The target was an intracellular protease of the PfpI family.

Target sequence: MSKRKIALFVEEVYNDLEFWYPYYRMKEAGFEVVVVGTGKQETFKSKFGMPVKPDVVSSAVKTEELAGVIIPGGYAPDKMRIDPAMLKIVQELFNDGKLVASICHAGWVLISAGVVKGKKATGCIMIKDDLVNAGAEYLDQEVVVDGNLITSRVPDDLPAFCQEILKNLA

Its binding site combined helices, loops and short stretches of strand, and was occupied by a 73-residue helical minibinder.

Starting binder: QRYRGLKTFDELYDFARDNRDEVERLYHEARAAGAMLGSANPLFLDIFLLDIAKENPGITRAELKEIYDRYMR

Co-folded model of the target and the binder:
């Protein structure tokens, strides 16, 4: 009985809390966390300079092996959303009814993947207009759940964010 | 217009340092007009520099350039 796998995206200037809180919270809950990078660099550094080496490059990911994806914010989502392989992971998981979770600026990745139209969602205030223009109903709440799409705004939302993620995966 | 020809870290840094309130105003205006601004836009890059400096008090210009260079790599 192998652990279920959750993808956790990473790229340059990722938000420290939005990456590491879900990382350890999902491991505590018994998941294998697979850190997925774009392949543009061997290591990526957080906003505060903490390095991480991805476990796998996005182009090598097999979504049938995943229970879902968690996308942290910071400035990393702007680099993630131009990676076709990361968008494909999000699209496939969303279309399969599997967990797609994003926090803060990570909503940019959802927009580029085309999975927010007609959905209720949130994100940091800086991307509210982007979500609305992409056809989402923006709700200013610490967590918004619309089926398998789970979104949050800022690091203070992380406990509620991960609680809803774990409910979805139960 | 204000960003025409601003292409280097030094040009962006100098502009953001000298025009902080204008940079923030221009950014908010562009967002309100529905623009999705990313790292290809120098206005976004100046917001990036201002935000990193705000969250890292005491960061030097050289340290900020290192972060910028890694992000733009």
């Amino acid at each position: 009985m192998s652990k279920r796998k959750i993808a956790l995206f990473v790229e340059e200037v990722y938000n420290d809390l939005e990456f590491w809180y879900p990382y350890y919270r999902m491991k505590e809950a018994g998941f294998e966390v697979v850190v997925v990078g774009t392949g543009k660099q061997e290591t990526f550094k957080s906003k505060f300079g903490m390095p991480v080496k991805p476990d796998v490059v996005s182009s090598a990911v097999k979504t049938e092996e995943l229970a879902g994806v968690i996308i942290p914010g910071g400035y990393a989502p702007d680099k993630m959303r131009i990676d076709p392989a990361m968008l494909k992971i999000v699209q496939e998981l969303f279309n399969d009814g599997k967990l797609v979770a994003s926090i803060c600026h990570a909503g940019w990745v959802l927009i580029s993947a085309g999975v927010v139209k007609g959905k209720k969602a949130t994100g940091c205030i800086m991307i509210k207009d982007d979500l609305v223009n992409a056809g989402a109903e923006y709700l200013d709440q610490e967590v918004v759940v619309d089926g398998n799409l789970i979104t949050s705004r800022v690091p203070d939302d992380l406990p509620a964010f991960c609680q809803e993620i774990l409910k979805n995966l139960a | 217009q204000r960003y025409r020809g601003l292409k280097t870290f030094d040009e962006l840094y100098d502009f953001a340092r000298d025009n902080r309130d204008e940079v923030e105003r221009l950014y908010h205006e562009a967002r309100a007009a529905g623009a999705m601004l990313g790292s290809a836009n120098p206005l976004f890059l100046d917001i990036f520099l201002l935000d990193i400096a705000k969250e890292n008090p005491g960061i030097t210009r050289a340290e900020l350039k290192e972060i910028y260079d890694r992000y733009m790599r």

Initially, binder F44 lay against target Y75 and W108, with binder F48, D51, I52 and Y71 also gathered around Y75. Salt bridges reached the target's E12, K47 and D130. All structures and binding changes described here were computed, not measured. Each step modified the parent sequence, meaning the best design up to that point.

The first step was R20P/I47M/E66D, and predicted binding improved. In the binder's third helix, I47 had only grazed target Y75, whereas M47 rested against target M126. A longer, flexible side chain plausibly reached this nonpolar surface better, although the accompanying substitutions, neither in steady contact, may have contributed. Binder R31 traded a hydrogen bond to target M126 for one to N133, and binder D51 lost its salt bridge to target K47. All three substitutions were kept.

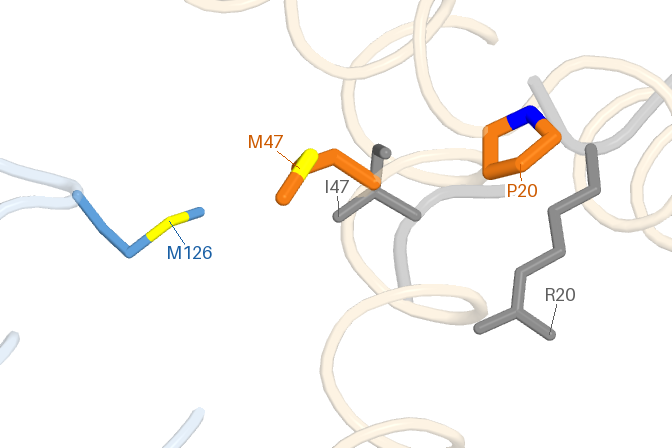
I47M and R20P with target M126, showing old side chains in gray, new ones in orange and the target in blue. Each close-up shows one of several predicted models, with close polar atoms joined by dashes; the text counts only contacts that most of the models share.

In the model, F44M/I67F/Y71K appeared to leave the binder far worse at binding. Binder F44 had touched target Y75, D78 and W108, I67 had touched target V13, and Y71 had hydrogen-bonded to target Y75 and K79. The variant could not be placed reliably, perhaps because flexible chains poorly replaced the aromatic rings.

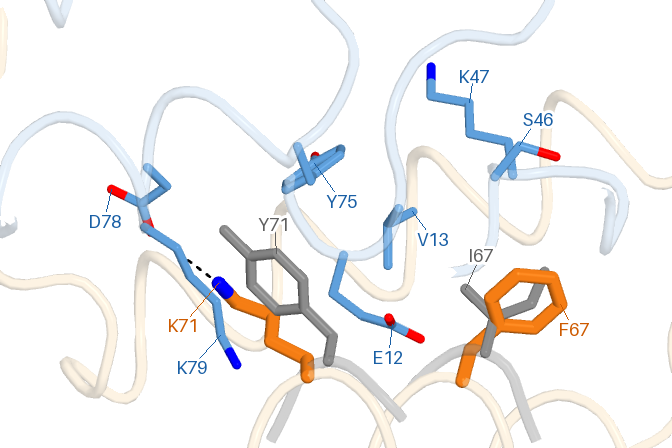
Y71K and I67F near target V13, Y75 and K79.

With F48H/D51R/I52F, predicted binding fell sharply. All three original residues had leaned on target Y75, and binder D51 had also hydrogen-bonded to it. No dependable arrangement emerged, but placing a positive arginine near target K47 may have compounded the disturbance around the tyrosine.

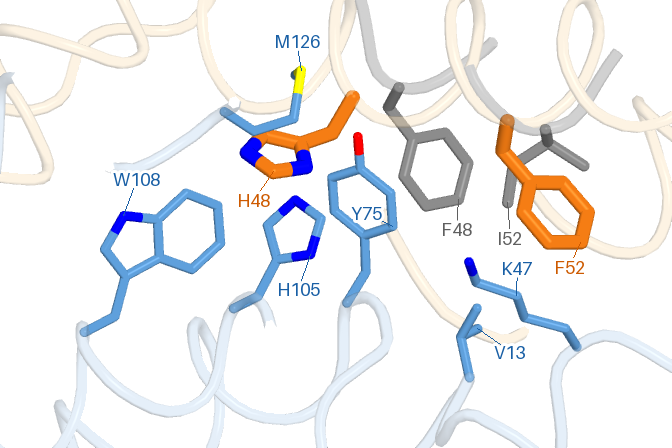
F48H and I52F overlaid on the parent's pose, with target V13, K47 and Y75.

For F48Y/D51E/R73K, binding was expected to drop far below that of the parent sequence. These conservative substitutions altered two partners of target Y75 and a salt-bridge partner of target E12, and left the binder's position uncertain. The fit around Y75 might not tolerate even an added hydroxyl or methylene group.

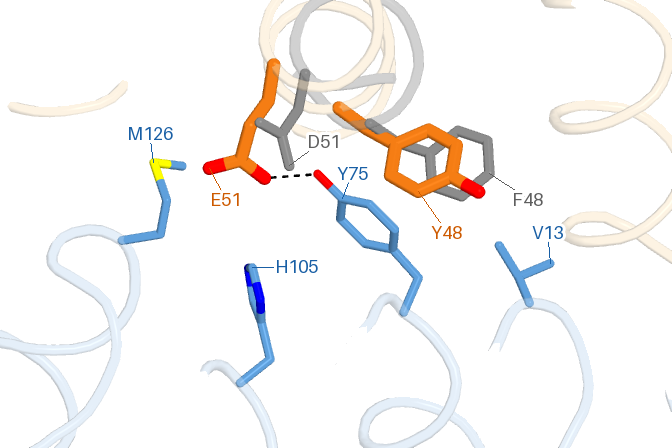
D51E and F48Y with target V13, Y75, H105 and M126.

Compared with the parent sequence, R31I/F48I/R70Y showed a large loss of computed affinity. Binder R31 and R70 had formed salt bridges with target D130 and E12, respectively, which neutral replacements could not reproduce. The binder's F48 ring beside target Y75 also disappeared, and no convincing complex was obtained.

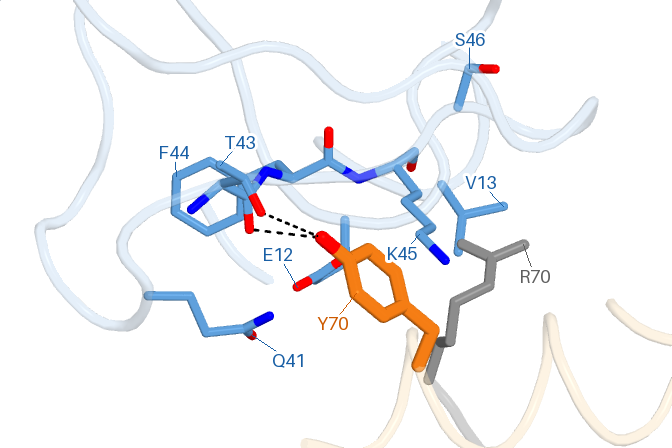
R70Y with target E12, K45 and S46.

As for E24Q/M36V/K54D, the binder was predicted to hold the target much more loosely. Only M36 had made steady contact, reaching from a binder loop to target R81, W108 and I111. Short, branched valine may have suited that loop poorly, but without a reliable structure the two charge changes remained equally suspect.

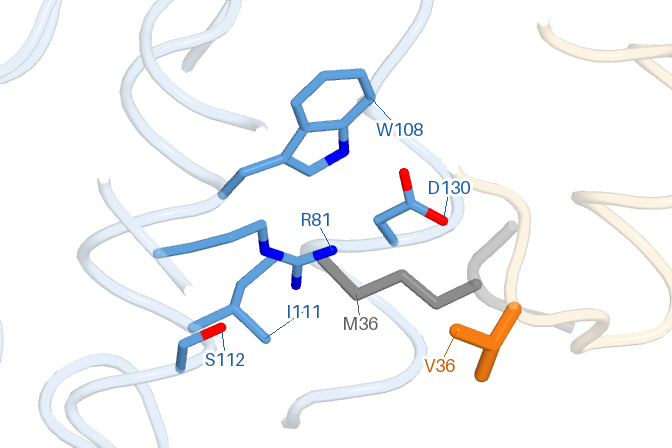
M36V with target R81, W108 and I111.

Predicted binding was severely impaired in the R31I/E55Y/R70W variant. The parent's residues had paired with target D130, K47 and E12, in that order. The variant found no clear placement, suggesting that hydrophobic bulk was no substitute for complementary charge.

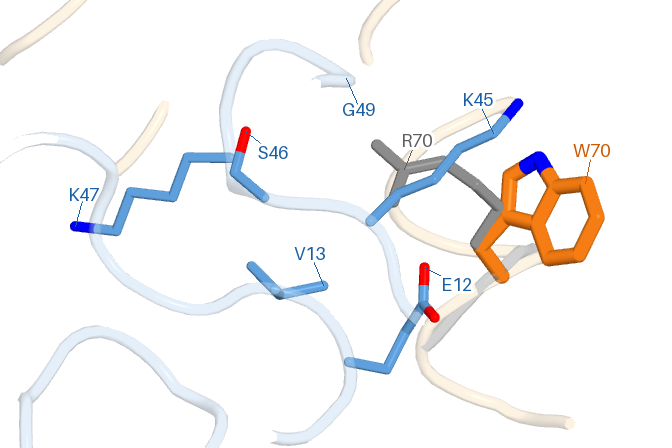
R70W overlaid on the parent's pose, with target E12, K45 and S46.

R31E/F48Y/R73L appeared to make the modelled binder much poorer at binding. Glutamate put a negative charge where binder R31 had paired with the acidic target D130, leucine removed a bridge to target E12, and tyrosine altered a partner of target Y75. Any of these could explain why the docking became uncertain.

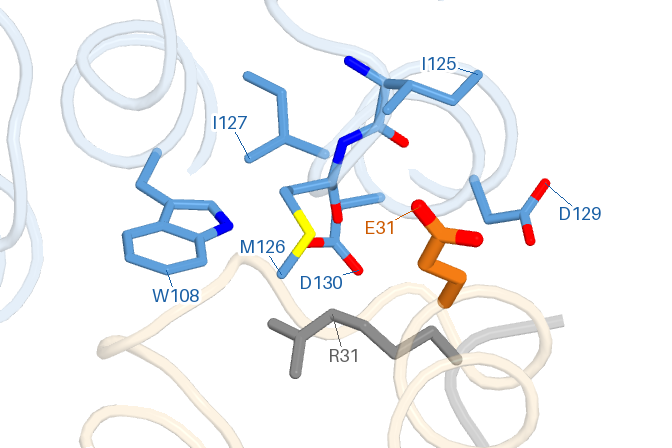
R31E overlaid on the parent's pose, with target M126, D129 and D130.

Computed binding went down steeply with H28K/Y71W/R73Y. Binder H28 had touched target M126, R73 had paired with target E12, and Y71 had nestled among target V13, Y75 and K79. The new contacts could not be trusted, though tryptophan, larger and lacking tyrosine's hydroxyl, may have fitted badly.

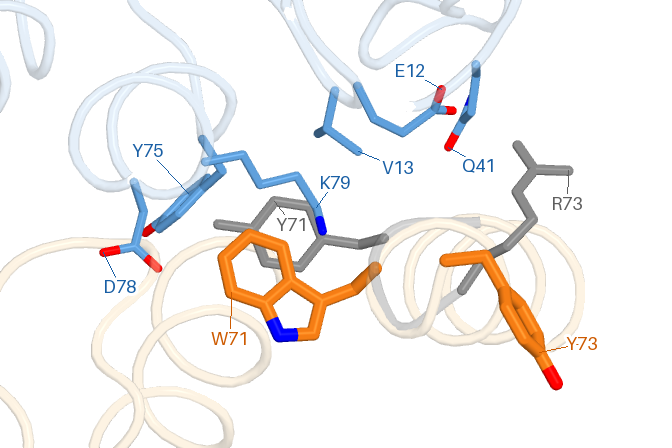
R73Y and Y71W overlaid on the parent's pose, with target E12, Y75 and K79.

After F15Y/K54R, binding was expected to decrease relative to the parent sequence. Neither position touched the target steadily before or after, and binder Y71 actually gained a hydrogen bond to target D78. The contacts did not explain the decline, and the parent stayed unchanged.

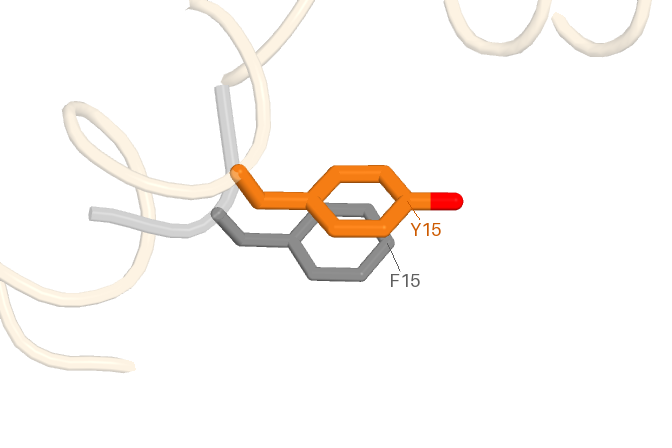
F15Y, with no target residue near enough to draw.

Against the same parent, F15Y/D46L/L49I showed a gain in predicted affinity. None of these residues, old or new, made steady target contact, but binder Y27 gained a hydrogen bond to the backbone of target M126. Replacing aspartate with helix-favoring leucine might have steadied the binder's third helix. F15Y had now appeared in both a loss and a gain, so its own effect was unclear. All three entered the parent sequence.

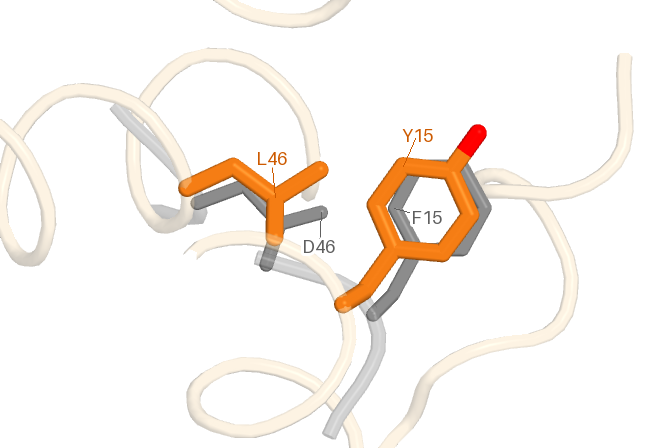
F15Y and D46L, with no target residue close enough to show.

Turning to R4Y/M36I/M47I, the prediction was for much looser binding. Binder R4 had no steady partner, whereas M36 had lain against target R81, W108 and I111, and M47 against target M126. Isoleucine branches close to the backbone and lacks methionine's reach, which may explain why no well-defined complex emerged.

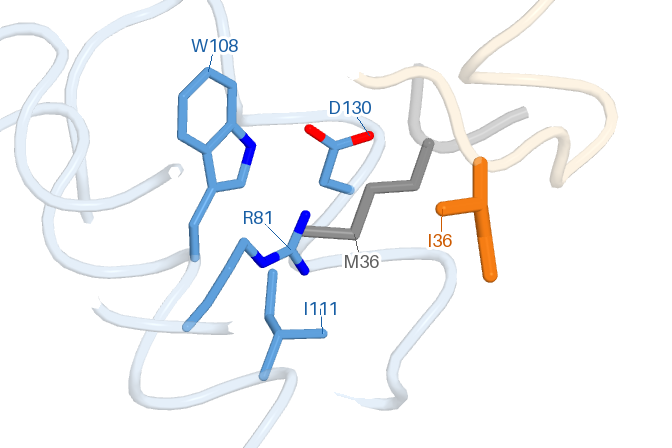
M36I with target R81, W108 and I111.

The Y27L/I67D/R73Q variant was greatly impaired in modelled binding. Binder L27 lost the tyrosine's packing and hydrogen bond with target M126. D67 exchanged nonpolar contact with target V13 for a salt bridge to K45, and Q73 hydrogen-bonded to target Q41, which R73 had only brushed. The binder shifted, and its R31 let go of target D130 and N133. The new polar contacts apparently did not repay those losses.

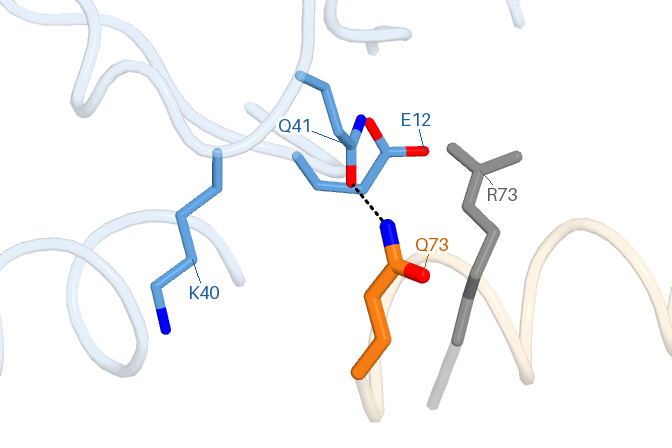
R73Q with target E12, K40 and Q41.

In the model, I52P/I59G left the binder far less able to bind. Neither isoleucine steadily touched the target in this parent, yet the variant had no reliable placement. Damage to the binder's fold was a reasonable inference, since proline interrupts helical hydrogen bonding and glycine loosens a loop.

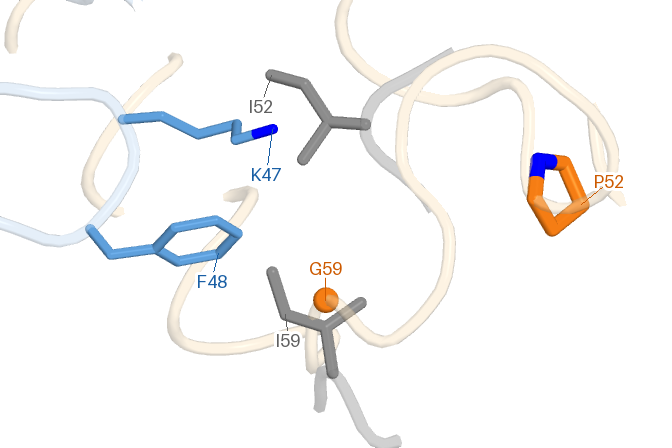
I52P and I59G overlaid on the parent's pose, with target K47 and F48.

With H28R/I52M/K65E, predicted binding dropped a long way. Binder M52 gained contact with target V13, K47 and Y75, but R28 lost the histidine's light touch on target I125, M126 and D129, while position 65 stayed out of contact. Binder Y27 also lost its hydrogen bond to target M126, M47 its packing there, and I67 its contact with target V13. A local gain seemed to be outweighed by losses across the interface.

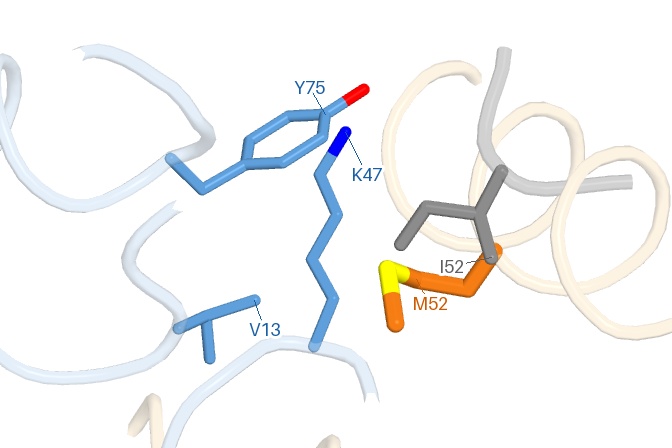
I52M with target V13, K47 and Y75.

Once E24L/M36P was introduced, binding was expected to increase over the parent sequence. Position 24 made no steady contact either way, and P36 gave up methionine's contacts with target R81, W108 and I111. However, binder L37 now lay against target R81, H28 settled onto target M126, and the A32 backbone hydrogen-bonded to target N133, although Y71 lost its bond to the target's Y75 backbone. Proline may have shaped the loop so that its neighbors fitted better, but its effect was not separated from that of E24L. Both were kept.

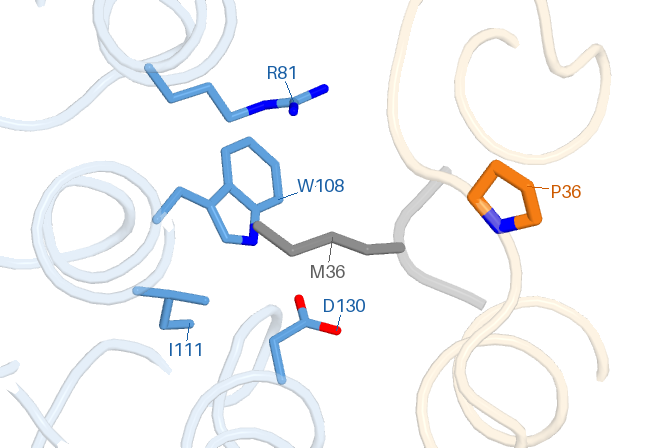
M36P with target R81, W108 and I111.

The best design overall carried F15Y/R20P/E24L/M36P/D46L/I47M/L49I/E66D. It was predicted to bind far better than the starting binder, with a confidently modelled interface.

Final binder: QRYRGLKTFDELYDYARDNPDEVLRLYHEARAAGAPLGSANPLFLLMFILDIAKENPGITRAELKDIYDRYMR

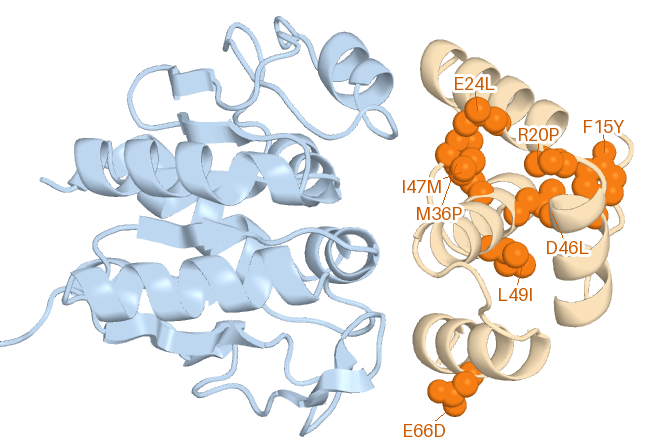
The whole final complex, with the target pale blue, the binder pale orange and side chains that differ from the start as orange spheres.

For this target, the predictions favored aromatic side chains at binder positions 44, 48 and 71 around target Y75, together with a short hydrogen-bonding acid at 51. They favored Y27, H28 and M47 of the binder against target M126, and nonpolar binder L37 and I67 against target W108 and V13, respectively. Complementary charges completed the interface, with binder R31 facing target D130, E55 facing target K47 and R70 facing target E12.

Because substitutions always came in groups, these preferences were inferences. Still, the predictions disfavored steps that reshaped the partners of target Y75, removed those salt bridges, or put proline at binder position 52 or valine or isoleucine at 36. They favored keeping the aromatic and charged contacts intact while adjusting the residues that supported them, most of which made no steady contact with the target.